The target was the ferredoxin subunit of bifunctional 3-phenylpropionate/cinnamic acid dioxygenase.

Target sequence: MTAESSSENTRWVRVCAVGDLDDDDAVRLDSRPPVSVFRSNGEYFCVDDTCTHETYSLADGWIENCVVECPLHMAKFCLRTGRPLNPPATTAVGTHPVRIEGGDIHVGLPDSYELKEGARSGTA

Starting nanobody, numbered sequentially along the chain: QVQLVESGGGLVRTGGSLRLSCAASGSSSSIFLAKWYRQAPGLQREWIATIASSGRTYYASSVEGRFTGSRENEETVYLYLNNLEPEDTAVYYCEVDINRKPESYWGQGTQVTVSS

In silico complex, binder last:
Amino acid sequence: MTAESSSENTRWVRVCAVGDLDDDDAVRLDSRPPVSVFRSNGEYFCVDDTCTHETYSLADGWIENCVVECPLHMAKFCLRTGRPLNPPATTAVGTHPVRIEGGDIHVGLPDSYELKEGARSGTA
Amino acid sequence: QVQLVESGGGLVRTGGSLRLSCAASGSSSSIFLAKWYRQAPGLQREWIATIASSGRTYYASSVEGRFTGSRENEETVYLYLNNLEPEDTAVYYCEVDINRKPESYWGQGTQVTVSS
């Protein structure tokens, strides 16, 4: 299973201030599809928020050592690669680049991801 | 040193309702994730609901539409059992995780008995 996004422009979206996201925590961005930004071991990651096995928000999962675990089905995903680390999940979640600019966290989303007006300014 | 206190079980007639409560106490007892299970006599424990710290809720298909989970505050969650049927008779358990790690604590269980 490999990523296939090589032809689409990237839109950079501000998520929150660095101080708003603690280690081993997540912030969900209400895009469509939704994405979440995770911090683990001082590193930042952005992945698609919906667990690929069943609808569960990964932002509500357990985070440890750059891995997120969906507590509903115990599926683990590598935050760096989006790849599942154990059954029952067999399909990766998408990953997106993260940048820190001026003390703020930004994520690069493909143009195909839709942002809601309030989600960009009021919920991130 | 986290303690869980479950309450709200009891005897109720078919079609009745109950509210189960799961309250954590002790130092730093903020619930990250609360899961409800039930176990009827002679059957395996069944997951029925999850209440996340975000307020999002998740349900097994067997109870969706009849049971509702909610979060009162950082230490207390509820499970509302509506339109109860005799098949809902079971011991109901709450399992909570404190912090965002799989370190869980269990309640003692509370008996729900639904009479015809």
């Amino acid at each position: 299973m490999t990523a296939e996004s090589s032809s689409e422009n990237t839109r950079w979206v501000r998520v929150c201030a660095v101080g708003d996201l603690d280690d081993d925590d997540a912030v969900r961005l209400d895009s469509r599809p939704p994405v979440s930004v995770f911090r683990s071991n001082g590193e930042y990651f952005c992945v698609d928020d919906t667990c690929t096995h069943e609808t569960y928000s990964l932002a509500d999962g357990w985070i440890e050592n750059c891995v997120v675990e969906c507590p509903l089905h115990m599926a683990k995903f590598c935050l760096r690669t989006g790849r599942p680390l154990n059954p029952p999940a067999t399909t990766a979640v998408g990953t997106h680049p993260v940048r820190i600019e001026g003390g703020d966290i930004h994520v690069g989303l493909p143009d195909s991801y839709e942002l809601k007006e309030g989600a960009r300014s009021g919920t991130a | 040193q986290v303690q869980l206190v479950e309450s709200g079980g009891g005897l109720v007639r078919t079609g009745g309702s109950l509210r189960l409560s799961c309250a954590a106490s002790g130092s730093s007892s903020s619930i990250f994730l609360a899961k409800w299970y039930r176990q009827a006599p002679g059957l395996q424990r069944e997951w029925i609901a999850t209440i996340a710290s975000s307020g999002r809720t998740y349900y097994a298909s067997s109870v969706e539409g009849r049971f509702t989970g909610s979060r009162e505050n950082e230490e207390t969650v509820y499970l509302y059992l509506n339109n109860l049927e005799p098949e809902d008779t079971a011991v109901y358990y709450c399992e909570v995780d404190i912090n965002r790690k799989p370190e869980s604590y269990w309640g003692q269980g509370t008996q729900v008995t639904v009479s015809s």

All structures and outcomes described here were computed, and none was checked by experiment.

The L33P, Y58E and P102M changes to the starting binder were predicted to hurt binding. L33 had rested on target W62 and P71, P102 on W62, and Y58 on target Y56 while hydrogen-bonding to D60. The candidate could not be placed reliably on the target. A glutamate near the acidic D60 may have been repelled, but the starting design remained the current lead without any one mutation being shown responsible.

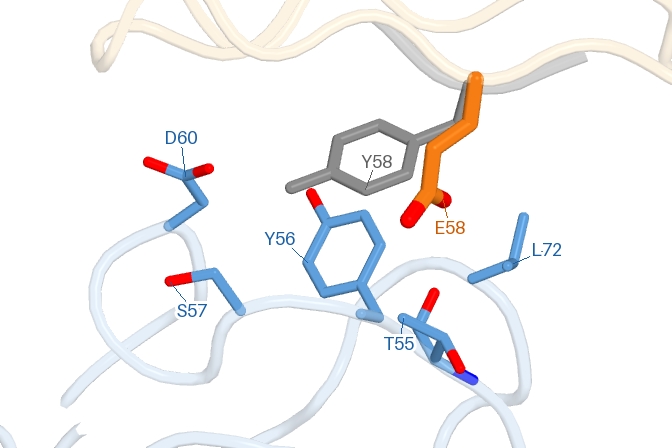
Binder Y58E, overlaid on the earlier pose near target Y56, S57 and D60, with the old side chain gray, the new one orange and target residues blue. These views use one predicted model apiece and draw its polar contacts as dashes; the discussion ignores those that don't recur across predictions.

For L33E with Y58W, the predicted verdict was that binding worsened. Again no dependable pose emerged. Glutamate would have put a charge against the nonpolar rings of target W62 and P71, while tryptophan was bulkier than tyrosine and lacked its hydroxyl for bonding to target D60.

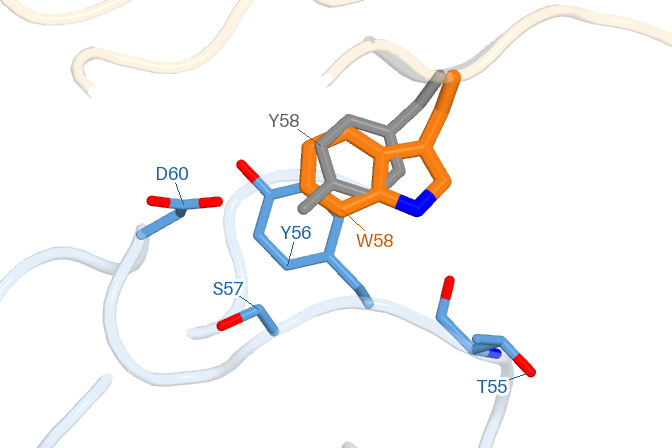
Binder Y58W, overlaid on the earlier pose near target Y56, S57 and D60.

As a result of D97Y and P102K, predicted affinity increased. Both CDR3 positions still lay against target W62. Y97 gave up the aspartate's hydrogen bond to that residue but offered it an aromatic ring. K102 added a salt bridge to target E69, despite sitting near the positive K76. The gain plausibly came from better covering the tryptophan and complementing the nearby acid. This candidate became the current lead.

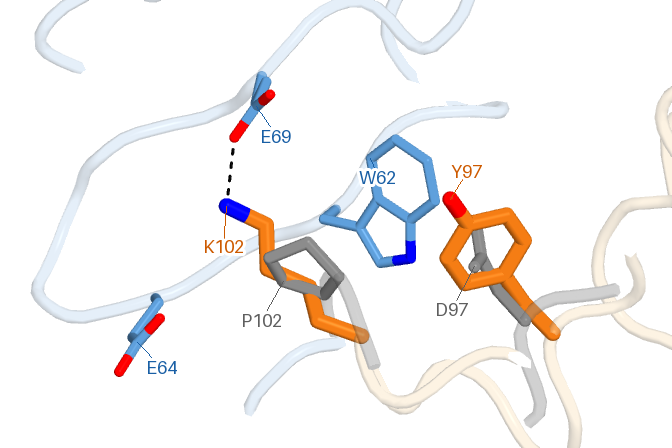
Binder D97Y and P102K beside target W62, E64 and E69.

The candidate with S54T and R100S was flagged as probably looser than the current lead. T54 kept the serine's hydrogen bond to target D60, so the larger change was at binder position 100. There, arginine had formed a salt bridge with target D25 and hydrogen bonds to the backbone of A59 and G61. Serine made only a backbone hydrogen bond with W62, suggesting that both reach and charge mattered.

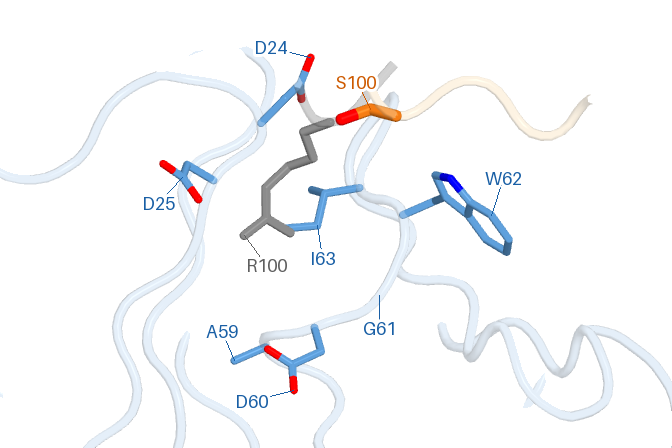
Binder R100S near target D25, A59, G61 and W62.

If Y58H, Y97F and R100Y were tested together, they would be expected to come out far behind the current lead. The model found no convincing placement. Binder Y58 had contacted target Y56 and L72 and hydrogen-bonded to D60 and the S57 backbone, a span that histidine might not cover. Y97F kept a ring for target W62, but R100Y removed the charge that had paired with D25.

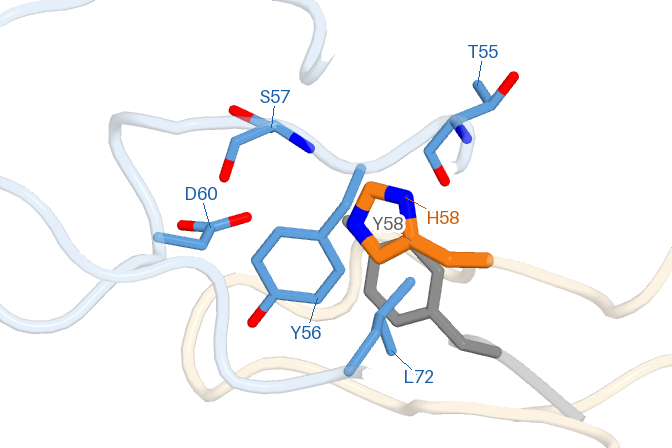
Binder Y58H near target Y56, S57, D60 and L72.

The variant assessed next carried L33S, S54N and R56S, and its predicted binding was much weaker than that of the current lead. Its position on the target was uncertain. Serine offered little to replace the leucine's packing on target W62 and P71. In CDR2, the mutations also altered the S54 hydrogen bond donor and removed the R56 charge, both partners of target D60. Their separate costs could not be distinguished.

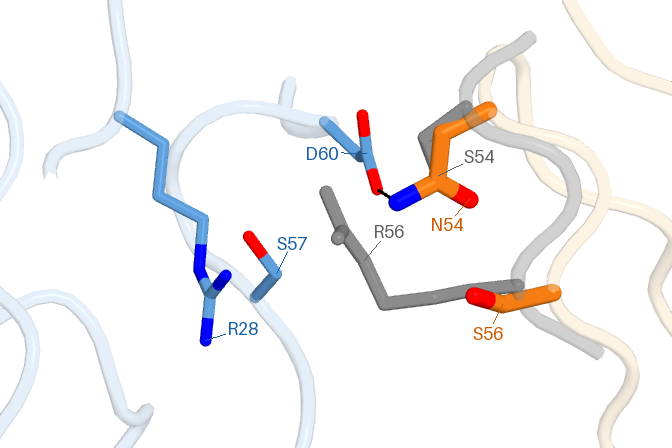
Binder R56S and S54N near target R28, S57 and D60.

The Y97V and K102R changes hurt predicted binding. R102 preserved the lysine's packing on target W62 and its salt bridge to E69, and no longer lay close to K76. V97, however, only grazed W62, and binder R100 lost its hydrogen bond to the target A59 backbone. The likeliest explanation was that valine was too small to cover the tryptophan.

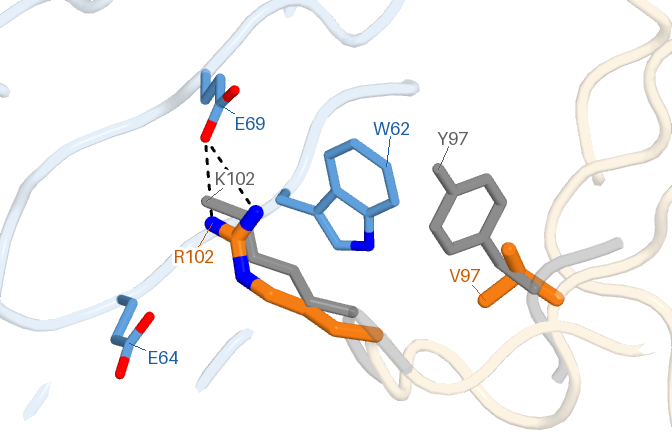
Binder K102R and Y97V beside target W62, E64 and E69.

With F32N and R100Q, the computed verdict was that binding worsened sharply. No trustworthy complex was obtained. Binder F32, in CDR1, had lain across target G61 and W62, a surface probably less suited to a small polar amide. Glutamine at binder position 100 could still donate hydrogen bonds, but could not form a salt bridge with target D25.

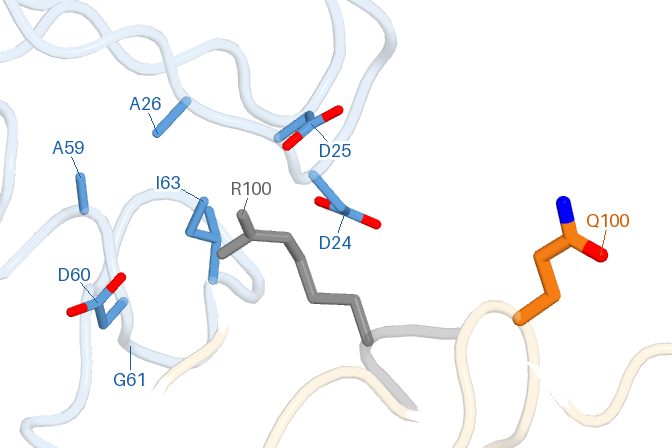
Binder R100Q, overlaid on the earlier pose near target D25, A59 and G61.

As a result of L33F and R56Q, predicted affinity fell steeply. The candidate had no well-defined pose. Phenylalanine was hydrophobic like leucine, but may have been too bulky beside target W62 and P71. Glutamine removed the binder R56 salt bridge to target D60, although it also removed a positive charge near target R28.

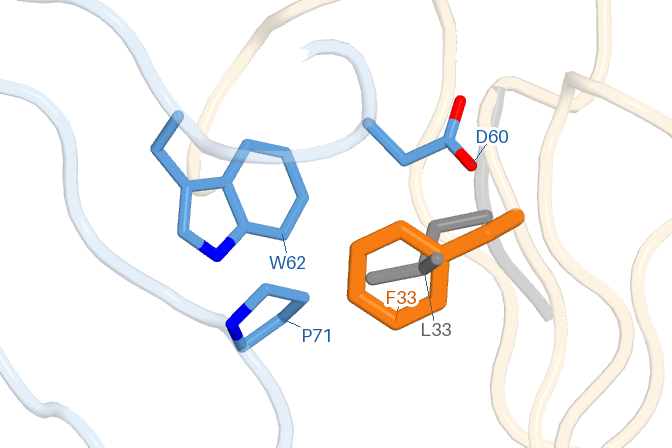
Binder L33F near target D60, W62 and P71.

Y58F with R100E was flagged as probably far looser than the current lead. The model could not settle on an arrangement. Phenylalanine kept a ring for target Y56 and L72 but had no hydroxyl for hydrogen bonding. The charge reversal at binder position 100 seemed the more serious change, since it would have set one acid against another, target D25.

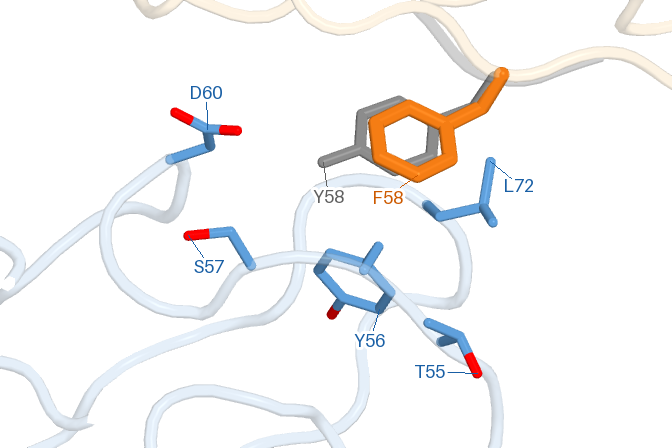
Binder Y58F, overlaid on the earlier pose near target Y56, S57, D60 and L72.

A candidate combining L33V, Y97M and K102V would be expected to trail the current lead by a wide margin. It too lacked a reliable pose. All three original side chains had touched target W62, and K102 had also paired with E69. The replacements were hydrophobic, but shorter or no longer aromatic, suggesting that this patch required shape and charge as well as nonpolar surface.

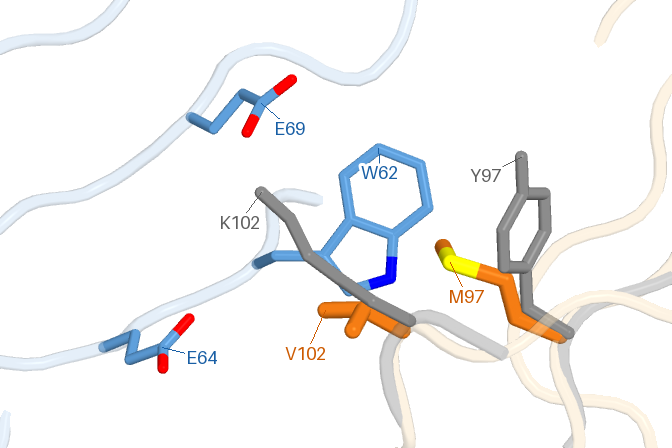
Binder K102V and Y97M, overlaid on the earlier pose near target W62, E64 and E69.

The T50L and S54P variant was assessed next, and its predicted binding was stronger than that of the current lead. In CDR2, T50 had scarcely reached target L72, whereas leucine nestled against Y56, P71 and L72. P54 made no lasting target contact. Hydrogen bonds from binder S54 and Y58 to target D60 disappeared, as did the packing of binder F32 and L33 on W62. Filling the hydrophobic patch apparently outweighed these losses, though proline may also have helped by stiffening the loop. Both mutations were carried forward in the new current lead.

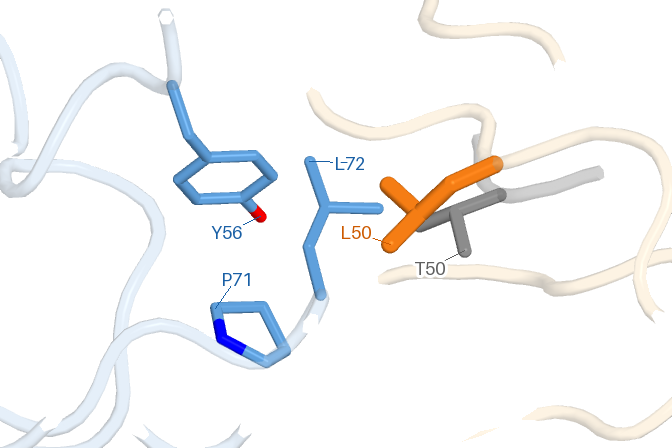
Binder T50L beside target Y56, P71 and L72.

The A52K and Y97F changes were predicted to hurt binding severely. F97 still packed on target W62. Binder A52 had sat snugly against target D60, but lysine made only glancing contact and formed no salt bridge. Binder F32 lost its packing on D60 and G61, and binder R56 its packing on S57, although Y58 regained its hydrogen bond to D60. The long lysine probably crowded a tight site despite its complementary charge.

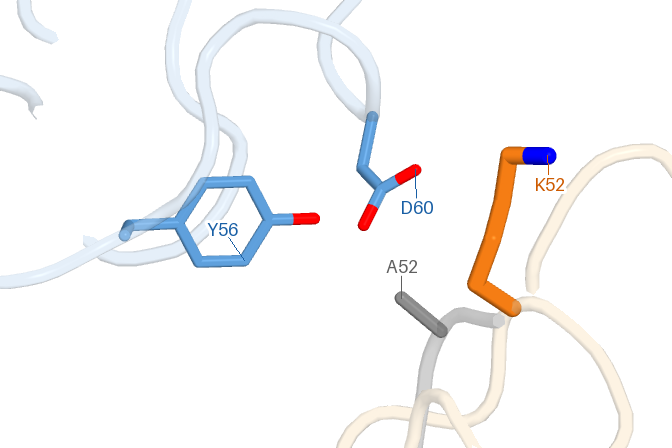
Binder A52K near target Y56 and D60.

For F32L with Y97V, the predicted verdict was much poorer binding. No credible pose was found. The mutations replaced the binder's rings over target D60 and G61 and against W62 with smaller aliphatic groups. Valine had already covered W62 poorly in an earlier candidate, and losing both broad surfaces may have left too little to hold this edge of the interface.

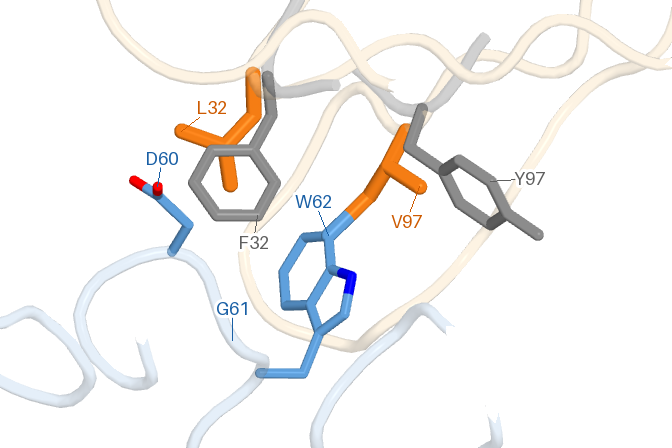
Binder F32L and Y97V near target D60, G61 and W62.

As a result of R56H, K101R and S104A, predicted affinity rose. Binder R56 had packed on target S57 and formed a salt bridge with D60, but had also placed its charge near target R28. Histidine gave up those contacts and packed against R28 instead. Binder position 101 still only brushed target W62, and position 104 had no persistent contact before or after. Relief of repulsion by the largely neutral histidine was thus the most plausible explanation, although it was not tested alone. All three mutations passed into the current lead.

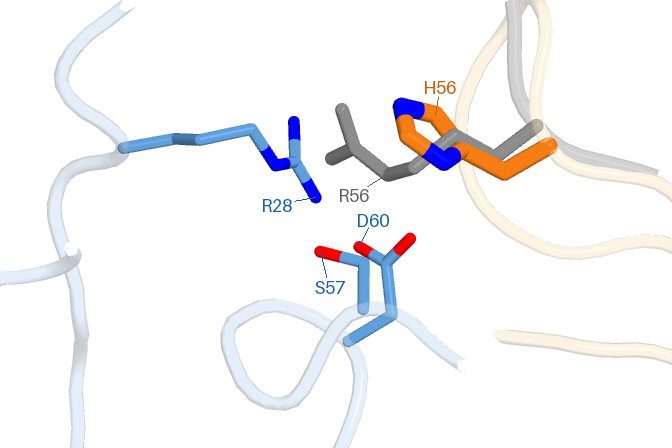
Binder R56H near target R28, S57 and D60.

The F32I and A52G candidate was flagged as probably much looser than the current lead. Isoleucine lost the phenylalanine's packing on target D60 and G61, and glycine hardly touched D60. Binder H56 gained contact with target S57, evidently without compensating. Together with the A52K candidate, this suggested that alanine was about the size the site accommodated.

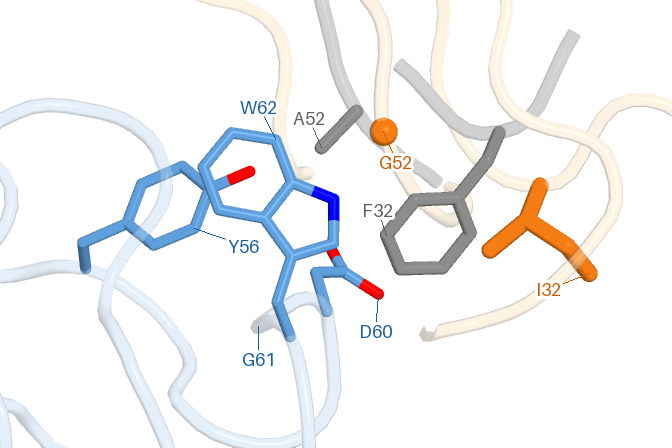
Binder F32I and A52G near target D60, G61 and W62.

If F32N, L33W and K102Y were tested, they would be expected to finish well behind the current lead. The model gave no dependable complex. Asparagine removed the ring over target D60 and G61, tryptophan added considerable bulk where leucine had met P71, and tyrosine could not replace the lysine's salt bridge to E69.

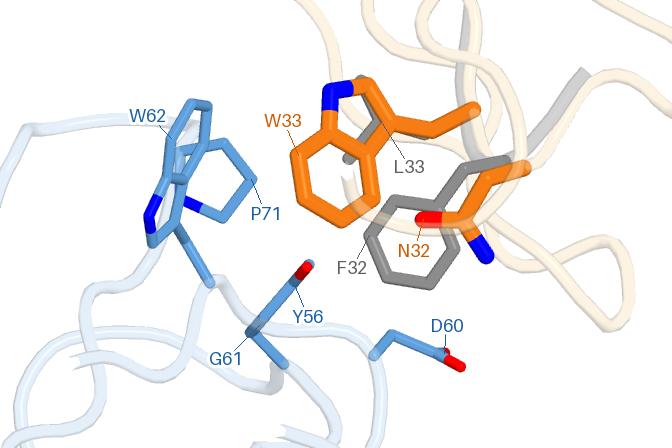
Binder L33W and F32N near target D60, G61, W62 and P71.

The best design overall therefore carried T50L, S54P, R56H, D97Y, K101R, P102K and S104A. It had a confidently modelled interface and was predicted to bind far better than the starting nanobody.

Final sequence: QVQLVESGGGLVRTGGSLRLSCAASGSSSSIFLAKWYRQAPGLQREWIALIASPGHTYYASSVEGRFTGSRENEETVYLYLNNLEPEDTAVYYCEVYINRRKEAYWGQGTQVTVSS

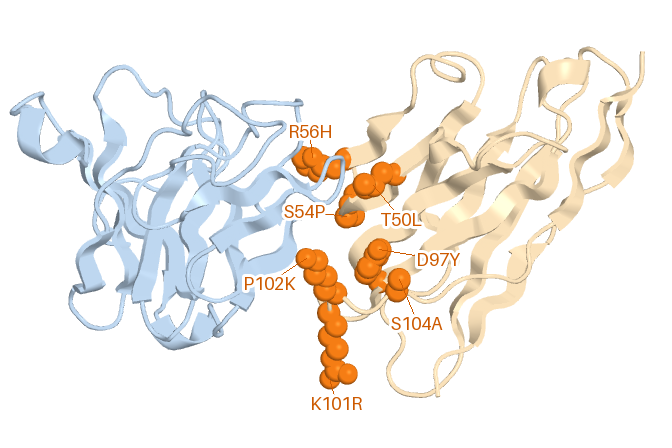
The final complex, with the target pale blue, the binder pale orange and side chains that differ from the start shown as orange spheres.

The predictions favored a binder that covered the target's nonpolar surfaces and placed positive charges selectively. Target Y56, P71 and L72 were served by a leucine at binder position 50, supported by L33, W47 and Y58, with binder K35 hydrogen-bonding to the P71 backbone. Target W62 favored a broad aromatic neighbor at binder position 97. Long, positive side chains suited binder position 100, which reached target D25 and the backbone of A59 and G61, and position 102, which lay along W62 and paired with E69.

Around target D60, fit appeared to matter more than charge. The favored arrangement was a phenylalanine at binder position 32, an alanine at 52, a serine at 53 hydrogen-bonding to target D60 and R28, and a histidine at 56 resting on R28. The predictions argued against losing the rings at binder positions 32 and 97, removing the charge at 100, or resizing 52, and no candidate that replaced L33 or Y58 improved. Because every candidate combined mutations, these preferences remained inferences about each position.